User: The target is the N-terminal domain of an Aha1-like activator of the Hsp90 ATPase, from Saccharomycetales yeasts. Its site spans the start of the chain, several strands and an acidic loop. The binder is a 92-residue helical miniprotein.

Target sequence: MATVHNPNNWHWVEKNCVPWAKEYFDENLYKVSVPSGEYKISVKSINSVSGDCDVTQRKGKVKCLFELKVEFVVIVINSEQEEEEVTIVLPEFEHDYDESDFNFEVRTSKLPCKTAVRKQFLPLAVKEVFLKFQPDLIATHEVGMKHNTD

Starting binder: SVSLKEKKEVIKEYFKIFEFLLMDIAEEAVKMGYSKKEARELYRKYKNKVEEILKTKYLKASYKTKKDLKKDLEIFLNEELNKFKEIIAAGQ

Structure prediction before any mutation:
């Protein structure tokens, strides 16, 4: 029966994956956009990805624990080609989040832009990037434990 | 005696092991009939309770050696694991 005991005697491999998380968001978050309609929205920059992200292997199973904060900036362009930079902060992103757990701060004084980000952009970012983060983190580290077929 | 920095490091290492074991129990709960949402909510609530106790009691306590702190953490965290198992079993 598994119990809490001295970490030095704990028979598993642990890896800090915050660098991997930073690269993951750099690769994938820029791909999210609202390319047409009343508002066009795209990612301008990622300001920070910080916190804890660990992957461990025990008895051949790969598991993760993470608690991350993500801050990034989108550009919202209206029909008159006026641009608004909107800062988006996810103060807490933990393992096993589902759609109902995300609580984004959307920083802009322009209510139409805030609404467009919340209703049009963020659902895409959650579906295409944030909800895929955990499965991709696990799958990547499971693949890294196997020999290449080549 | 054990410095504040050293206590934080030791507590973090032990809490991480506790989190993984708590996660294993929550996964077994789903196999026993809990919904994923129910199991996740129980896991998070209990994890947060234990973390608060670590911050308010163990981090603030004085210890002569790291060995003394580690012994207290093992006793406490294993008791809490067993209590969580009992909560899961009682809800079925």
């Amino acid at each position: 029966m598994a119990t809490v005991h001295n970490p030095n005697n704990w028979h598993w491999v642990e890896k800090n994956c915050v660098p991997w998380a930073k690269e993951y968001f750099d690769e994938n978050l820029y791909k999210v956009s609202v390319p047409s309609g009343e508002y066009k929205i795209s990612v301008k920059s990622i300001n920070s990805v910080s916190g804890d992200c660990d992957v461990t292997q025990r008895k051949g199973k790969v598991k993760c624990l993470f608690e991350l904060k993500v801050e990034f900036v989108v550009i919202v362009i209206n029909s008159e080609q006026e641009e608004e930079e909107v800062t988006i902060v996810l103060p807490e992103f933990e393992h096993d989040y589902d759609e109902s757990d995300f609580n984004f701060e959307v920083r802009t004084s322009k209510l139409p832009c805030k609404t467009a980000v919340r209703k049009q952009f963020l659902p895409l970012a959650v579906k295409e990037v944030f909800l895929k983060f955990q499965p991709d983190l696990i799958a990547t580290h499971e693949v890294g434990m196997k020999h290449n077929t080549d | 005696s054990v410095s504040l920095k050293e206590k934080k490091e030791v507590i973090k290492e032990y809490f991480k092991i506790f989190e993984f074991l708590l996660m294993d129990i929550a996964e077994e709960a789903v196999k026993m009939g809990y919904s994923k949402k129910e199991a996740r909510e129980l896991y998070r609530k209990y994890k947060n309770k234990v973390e608060e106790i670590l911050k308010t009691k163990y981090l603030k306590a004085s210890y002569k050696t790291k060995k003394d702190l580690k012994k207290d953490l093992e006793i406490f965290l294993n008791e809490e694991l067993n209590k969580f198992k009992e909560i899961i079993a009682a809800g079925q």

How are replacements in the binder judged?

Expert: Each design is compared with the incumbent, the best so far. All structures and outcomes are computed predictions about the interface, not measurements.

User: Leu77, on the binder's third helix, rests against target Val4. Would Leu77 to Met hurt binding?

Expert: No, it is predicted to have no real effect. Methionine lies against target Trp10 instead, apparently trading one hydrophobic contact for another.

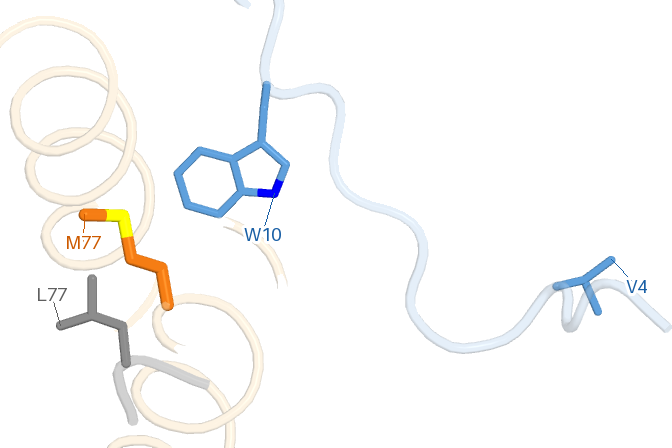
Leu77 to Met, with the old side chain gray, the new one orange, and target Val4 and Trp10 blue. The close-ups each come from a single predicted structure, whose polar contacts are dashed; the text goes by what most predictions agree on, which may be fewer bonds.

User: Ile17, on the binder's first helix, touches target Val4, Pro7 and Trp10. Does Ile17 to Ser favour or disfavour complex formation?

Expert: Neither, in the model. Serine touches only target Trp10, but a hydrogen bond to it may offset the lost nonpolar surface.

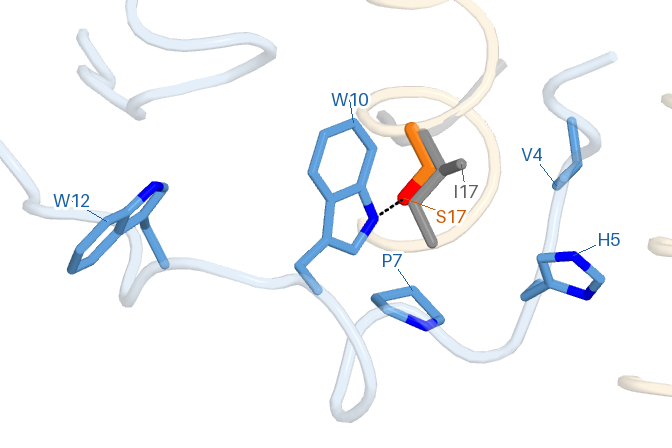
Ile17 to Ser, with target Val4, Pro7 and Trp10.

User: Does Ile17 to Trp, at that same spot, bind more tightly than the incumbent?

Expert: No, predicted binding is about as tight. The ring meets target Val4, His5, Pro7 and Trp12, yet extra bulk seems to add nothing.

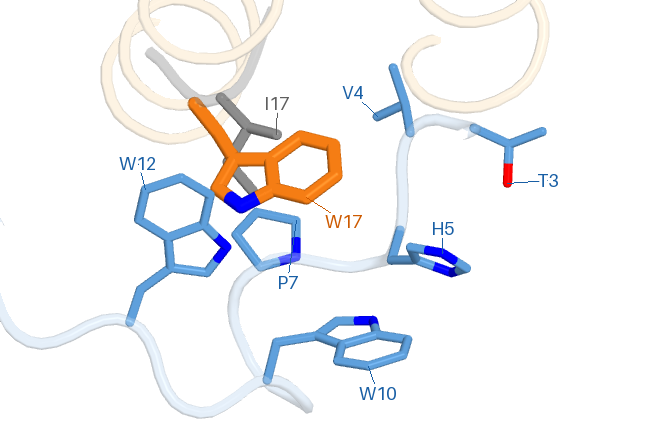
Ile17 to Trp, with target Val4, His5, Pro7 and Trp12.

User: Arg40, on the binder's second helix, touches target Asp96 and forms salt bridges with Asp98 and Asp101. What does Arg40 to Leu do to affinity?

Expert: It sharply reduces predicted affinity. No reliable bound arrangement emerges, so new contacts are unknown. Losing a positive charge beside the acidic loop is the likely cause.

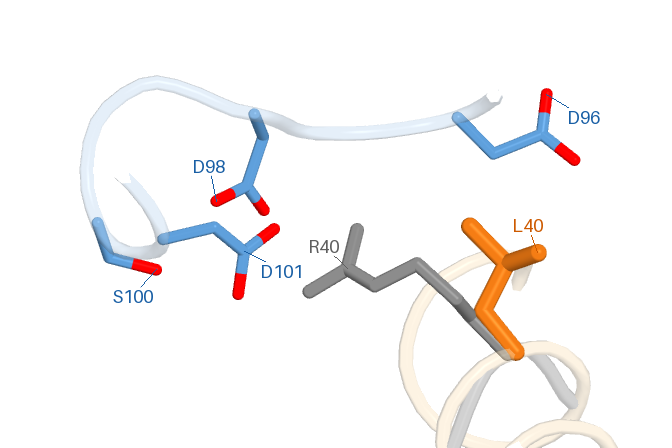
Arg40 to Leu, overlaid on the incumbent's pose, with target Asp96, Asp98 and Asp101.

User: Binder Phe18 touches target Val4, and binder Leu21 touches target Ala2, Thr3, Val4 and Trp10. Would combining Phe18 to Trp, Leu21 to Gln and Arg40 to Tyr hurt?

Expert: Yes, it is predicted to hurt, and the binder cannot be placed with confidence. Removing Arg40's charge may again contribute, but no single replacement can be blamed.

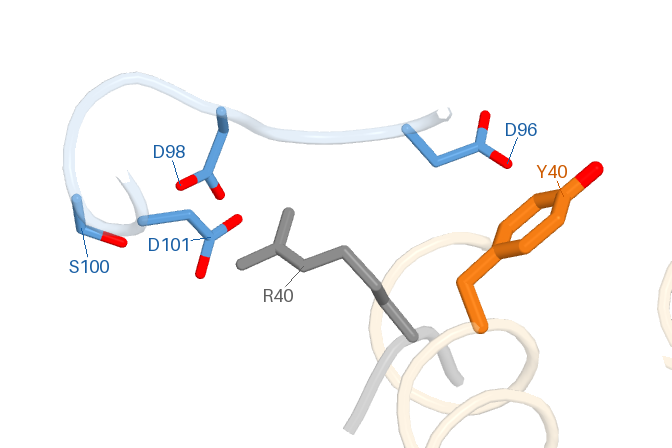
Arg40 to Tyr, with target Asp96, Asp98 and Asp101.

User: Binder Asn78, on the third helix, touches target Val4 and hydrogen-bonds to its backbone. Is the complex favoured or disfavoured by Asn78 to His?

Expert: Neither, as computed. Histidine only grazes target Trp10, but the binder shifts, bringing its Tyr14 and Glu74 against that ring, which may compensate.

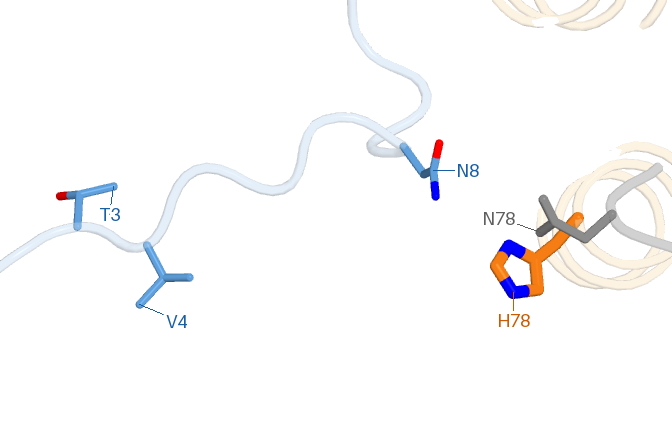
Asn78 to His, with target Thr3, Val4 and Asn8.

User: Binder Lys47, on the second helix, just brushes target Glu94. Does Lys47 to Gln tighten binding?

Expert: No, it is expected to stay similar. Glutamine finds no lasting partner. The binder moves and its Arg40 loses the bridge to target Asp98, perhaps balanced by new packing on target Trp10.

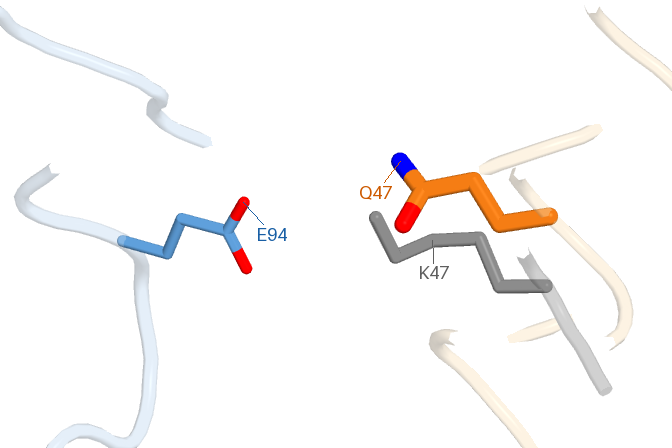
Lys47 to Gln, with target Glu94.

User: Back at the binder leucine beside target Val4, what does Leu77 to Phe do to affinity?

Expert: It leaves predicted affinity alone. Phenylalanine keeps the same contact, suggesting that various hydrophobic side chains serve here.

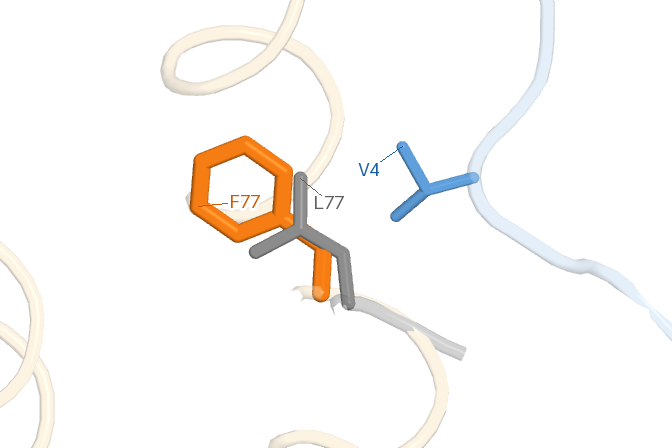
Leu77 to Phe, with target Val4.

User: Would Ile17 to Pro, beside target Val4, Pro7 and Trp10, hurt binding?

Expert: No, the model shows little effect. Proline sits against target Trp10 and Trp12. It usually strains a helix, and the contacts do not explain why it is tolerated.

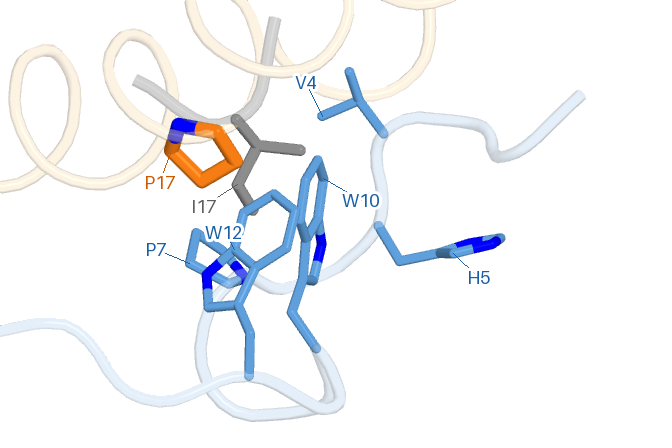
Ile17 to Pro, with target Val4, Pro7, Trp10 and Trp12.

User: Binder Leu21 covers the start of the target chain and its Trp10. Does Leu21 to Asn favour the complex?

Expert: Predicted formation is essentially unaffected. Asparagine hydrogen-bonds to target Arg58, and a shift brings binder Tyr14, Phe18 and Glu74 onto target Trp10, plausibly replacing the lost packing. The starting design remains the incumbent.

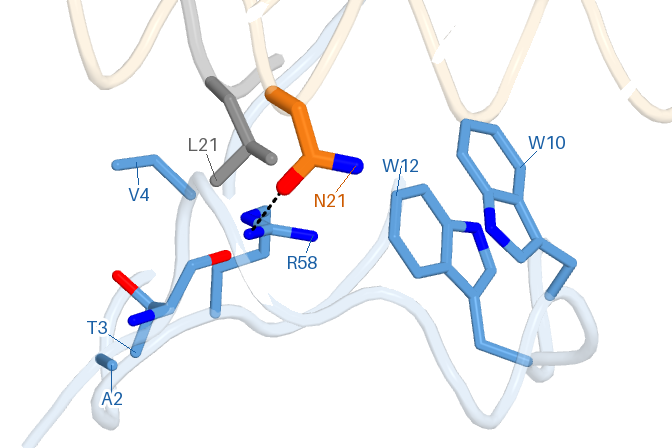
Leu21 to Asn, with target Val4, Trp10 and Arg58.

User: Binder Glu19, on the first helix, lies against target Leu65. Does the Glu19 to Tyr design bind more tightly?

Expert: Yes, more tightly by prediction, and it becomes the incumbent. Tyrosine touches target Leu65 and His95, while the binder shifts and its Tyr43 loses a hydrogen bond to that histidine. Added packing may help, as may removing a negative charge near target acids.

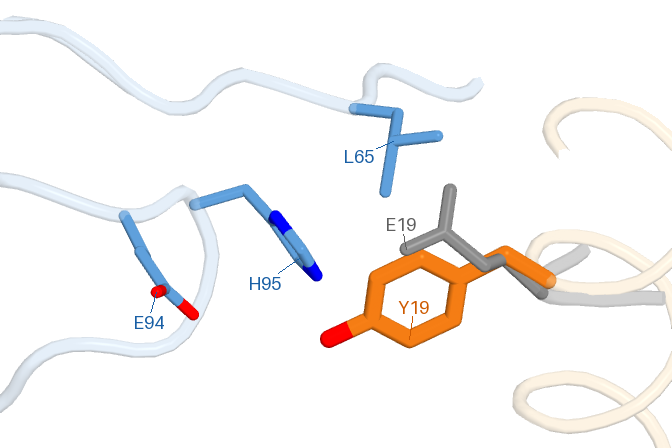
Glu19 to Tyr, with target Leu65, Glu94 and His95.

User: Binder Glu51, on the second helix, has no consistent target contact. What does Glu51 to Arg do to affinity?

Expert: It raises predicted affinity and is carried forward with Tyr19. Arginine forms a salt bridge with target Glu67, so reversing the charge seems to recruit an idle position.

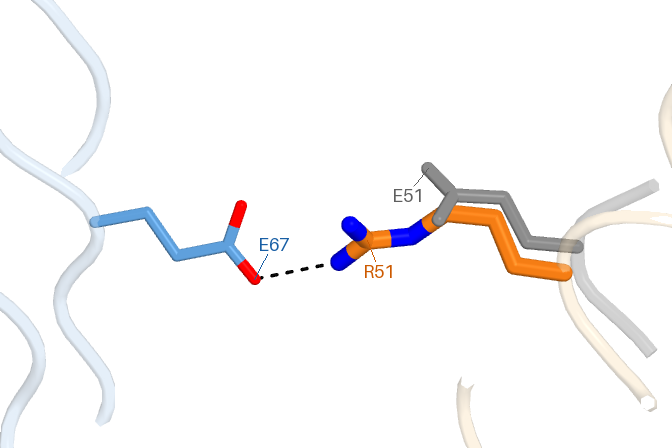
Glu51 to Arg, with target Glu67.

User: Binder Phe20, on the first helix, nestles among target Trp12, Thr56, Lys63, Cys64 and Leu65. Would Phe20 to Asn hurt?

Expert: No real effect is predicted, and the incumbent stays. Asparagine touches and hydrogen-bonds to target Arg58, which may make up for considerable lost packing.

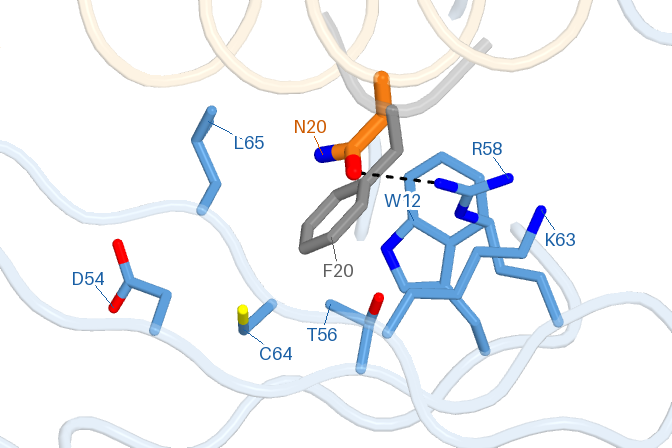
Phe20 to Asn, with target Trp12, Thr56, Arg58, Lys63 and Leu65.

User: Binder Asp24, a helical turn along, forms salt bridges with target Arg58 and Lys63. Does Asp24 to Asn favour or disfavour the complex?

Expert: The model strongly disfavours it. Asparagine makes only glancing contact with target Lys63, and binder Phe20 loses some packing. Since the size hardly changes, the missing charge is the likely cause.

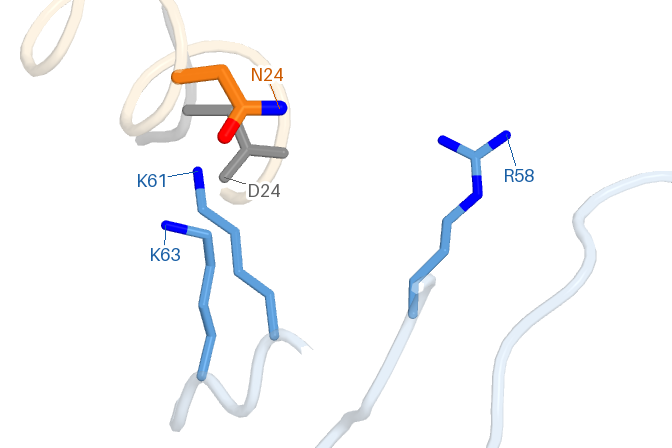
Asp24 to Asn, with target Arg58, Lys61 and Lys63.

User: Binder Tyr19 touches target Leu65 and His95. Does Tyr19 to Arg bind more tightly than the incumbent?

Expert: Yes, it is predicted to, and it takes over. Arginine still touches target Leu65 and adds a salt bridge to Glu67, while binder Tyr43 regains its bond to target His95. A long, positively tipped side chain probably suits this mixed surface.

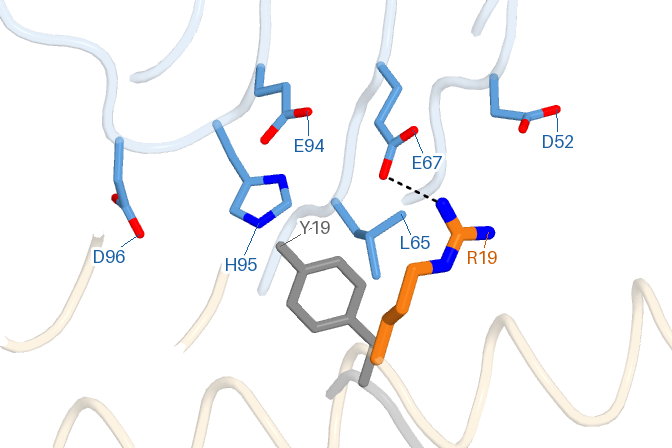
Tyr19 to Arg, with target Leu65, Glu67 and His95.

User: Binder Arg19 pairs with target Glu67, binder Phe20 lies across the target's strands, and binder Glu41, on the second helix, lacks a steady partner. What do Arg19 to Glu, Phe20 to Trp and Glu41 to Asp together do to affinity?

Expert: They raise predicted affinity, and all are kept. The binder repositions, with its Trp20 touching target Trp10, Trp12, Arg58, Lys61 and Lys63 and hydrogen-bonding to Thr56. Binder Glu19 and Asp41 sit near like charges, target Glu94 and Asp98 respectively. The larger ring may outweigh those repulsions, but the contributions cannot be separated.

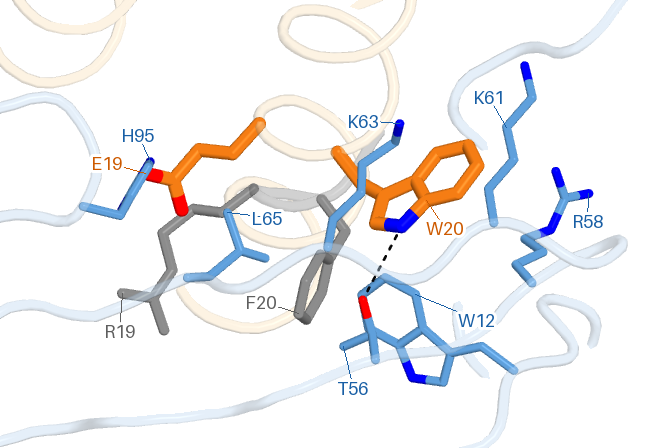
Phe20 to Trp and Arg19 to Glu, with target Trp12, Thr56, Arg58, Lys63 and Leu65.

User: Binder Asp24 now forms salt bridges with target Lys61 and Lys63. Would Asp24 to Tyr hurt?

Expert: Yes, it is predicted to hurt badly, so aspartate stays. Tyrosine leans on target Trp12 and Lys63, and the binder shifts. Aromatic packing apparently cannot replace the charge pairing.

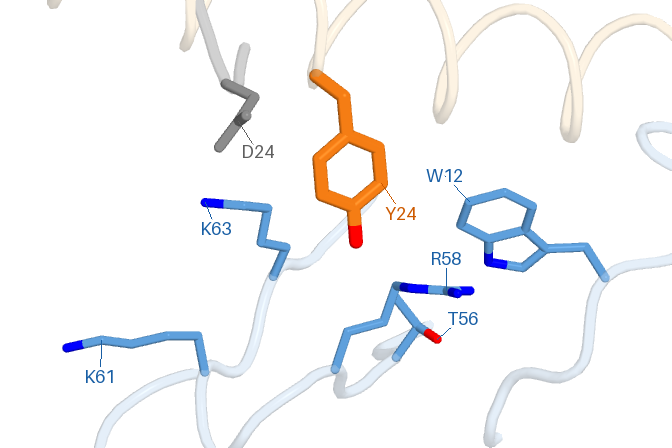
Asp24 to Tyr, with target Trp12, Lys61 and Lys63.

User: Which design ranks best overall?

Expert: The one carrying Phe20 to Trp, Glu41 to Asp and Glu51 to Arg, with position 19 back at glutamate. Its predicted binding is far better than the start's, and its interface is confidently modelled.

Final binder: SVSLKEKKEVIKEYFKIFEWLLMDIAEEAVKMGYSKKEARDLYRKYKNKVREILKTKYLKASYKTKKDLKKDLEIFLNEELNKFKEIIAAGQ

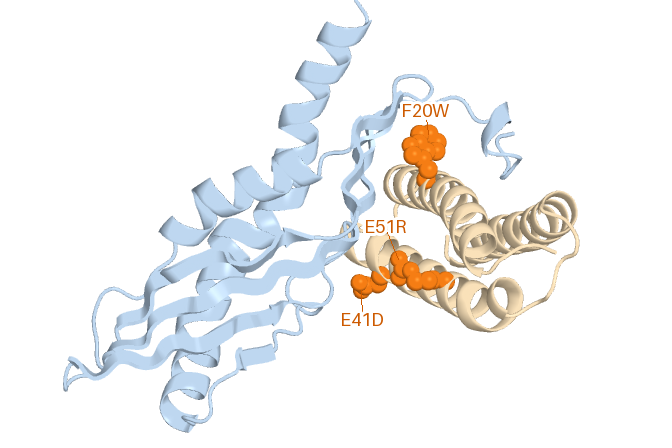
The whole final complex, target pale blue and binder pale orange, with side chains that differ from the start as orange spheres.

User: What does this target want from a binder?

Expert: The predictions favour matching charges at two patches. Binder position 24 needs an acid facing target Lys63 and its basic neighbours, with binder Glu27 alongside. The second helix needs positive side chains facing the target's acidic loop, from Glu94 to Asp101. Binder Arg40 matters there in the starting design, while Lys37, Arg44, Lys47 and Arg51 make the salt bridges in the final one.

Along the first helix, binder Tyr14, Ile17, Phe18 and Leu21 cover the target's N-terminal stretch, and binder Trp20 reaches the strands, though it is favoured only as part of a combination. Binder positions 17, 21, 77 and 78 accept the single replacements tried without gain. At position 19, single replacements rank arginine above tyrosine above glutamate, even though the best design carries glutamate.

Above all, the predictions argue against replacing binder Asp24 with a neutral side chain, or Arg40 with a hydrophobic one.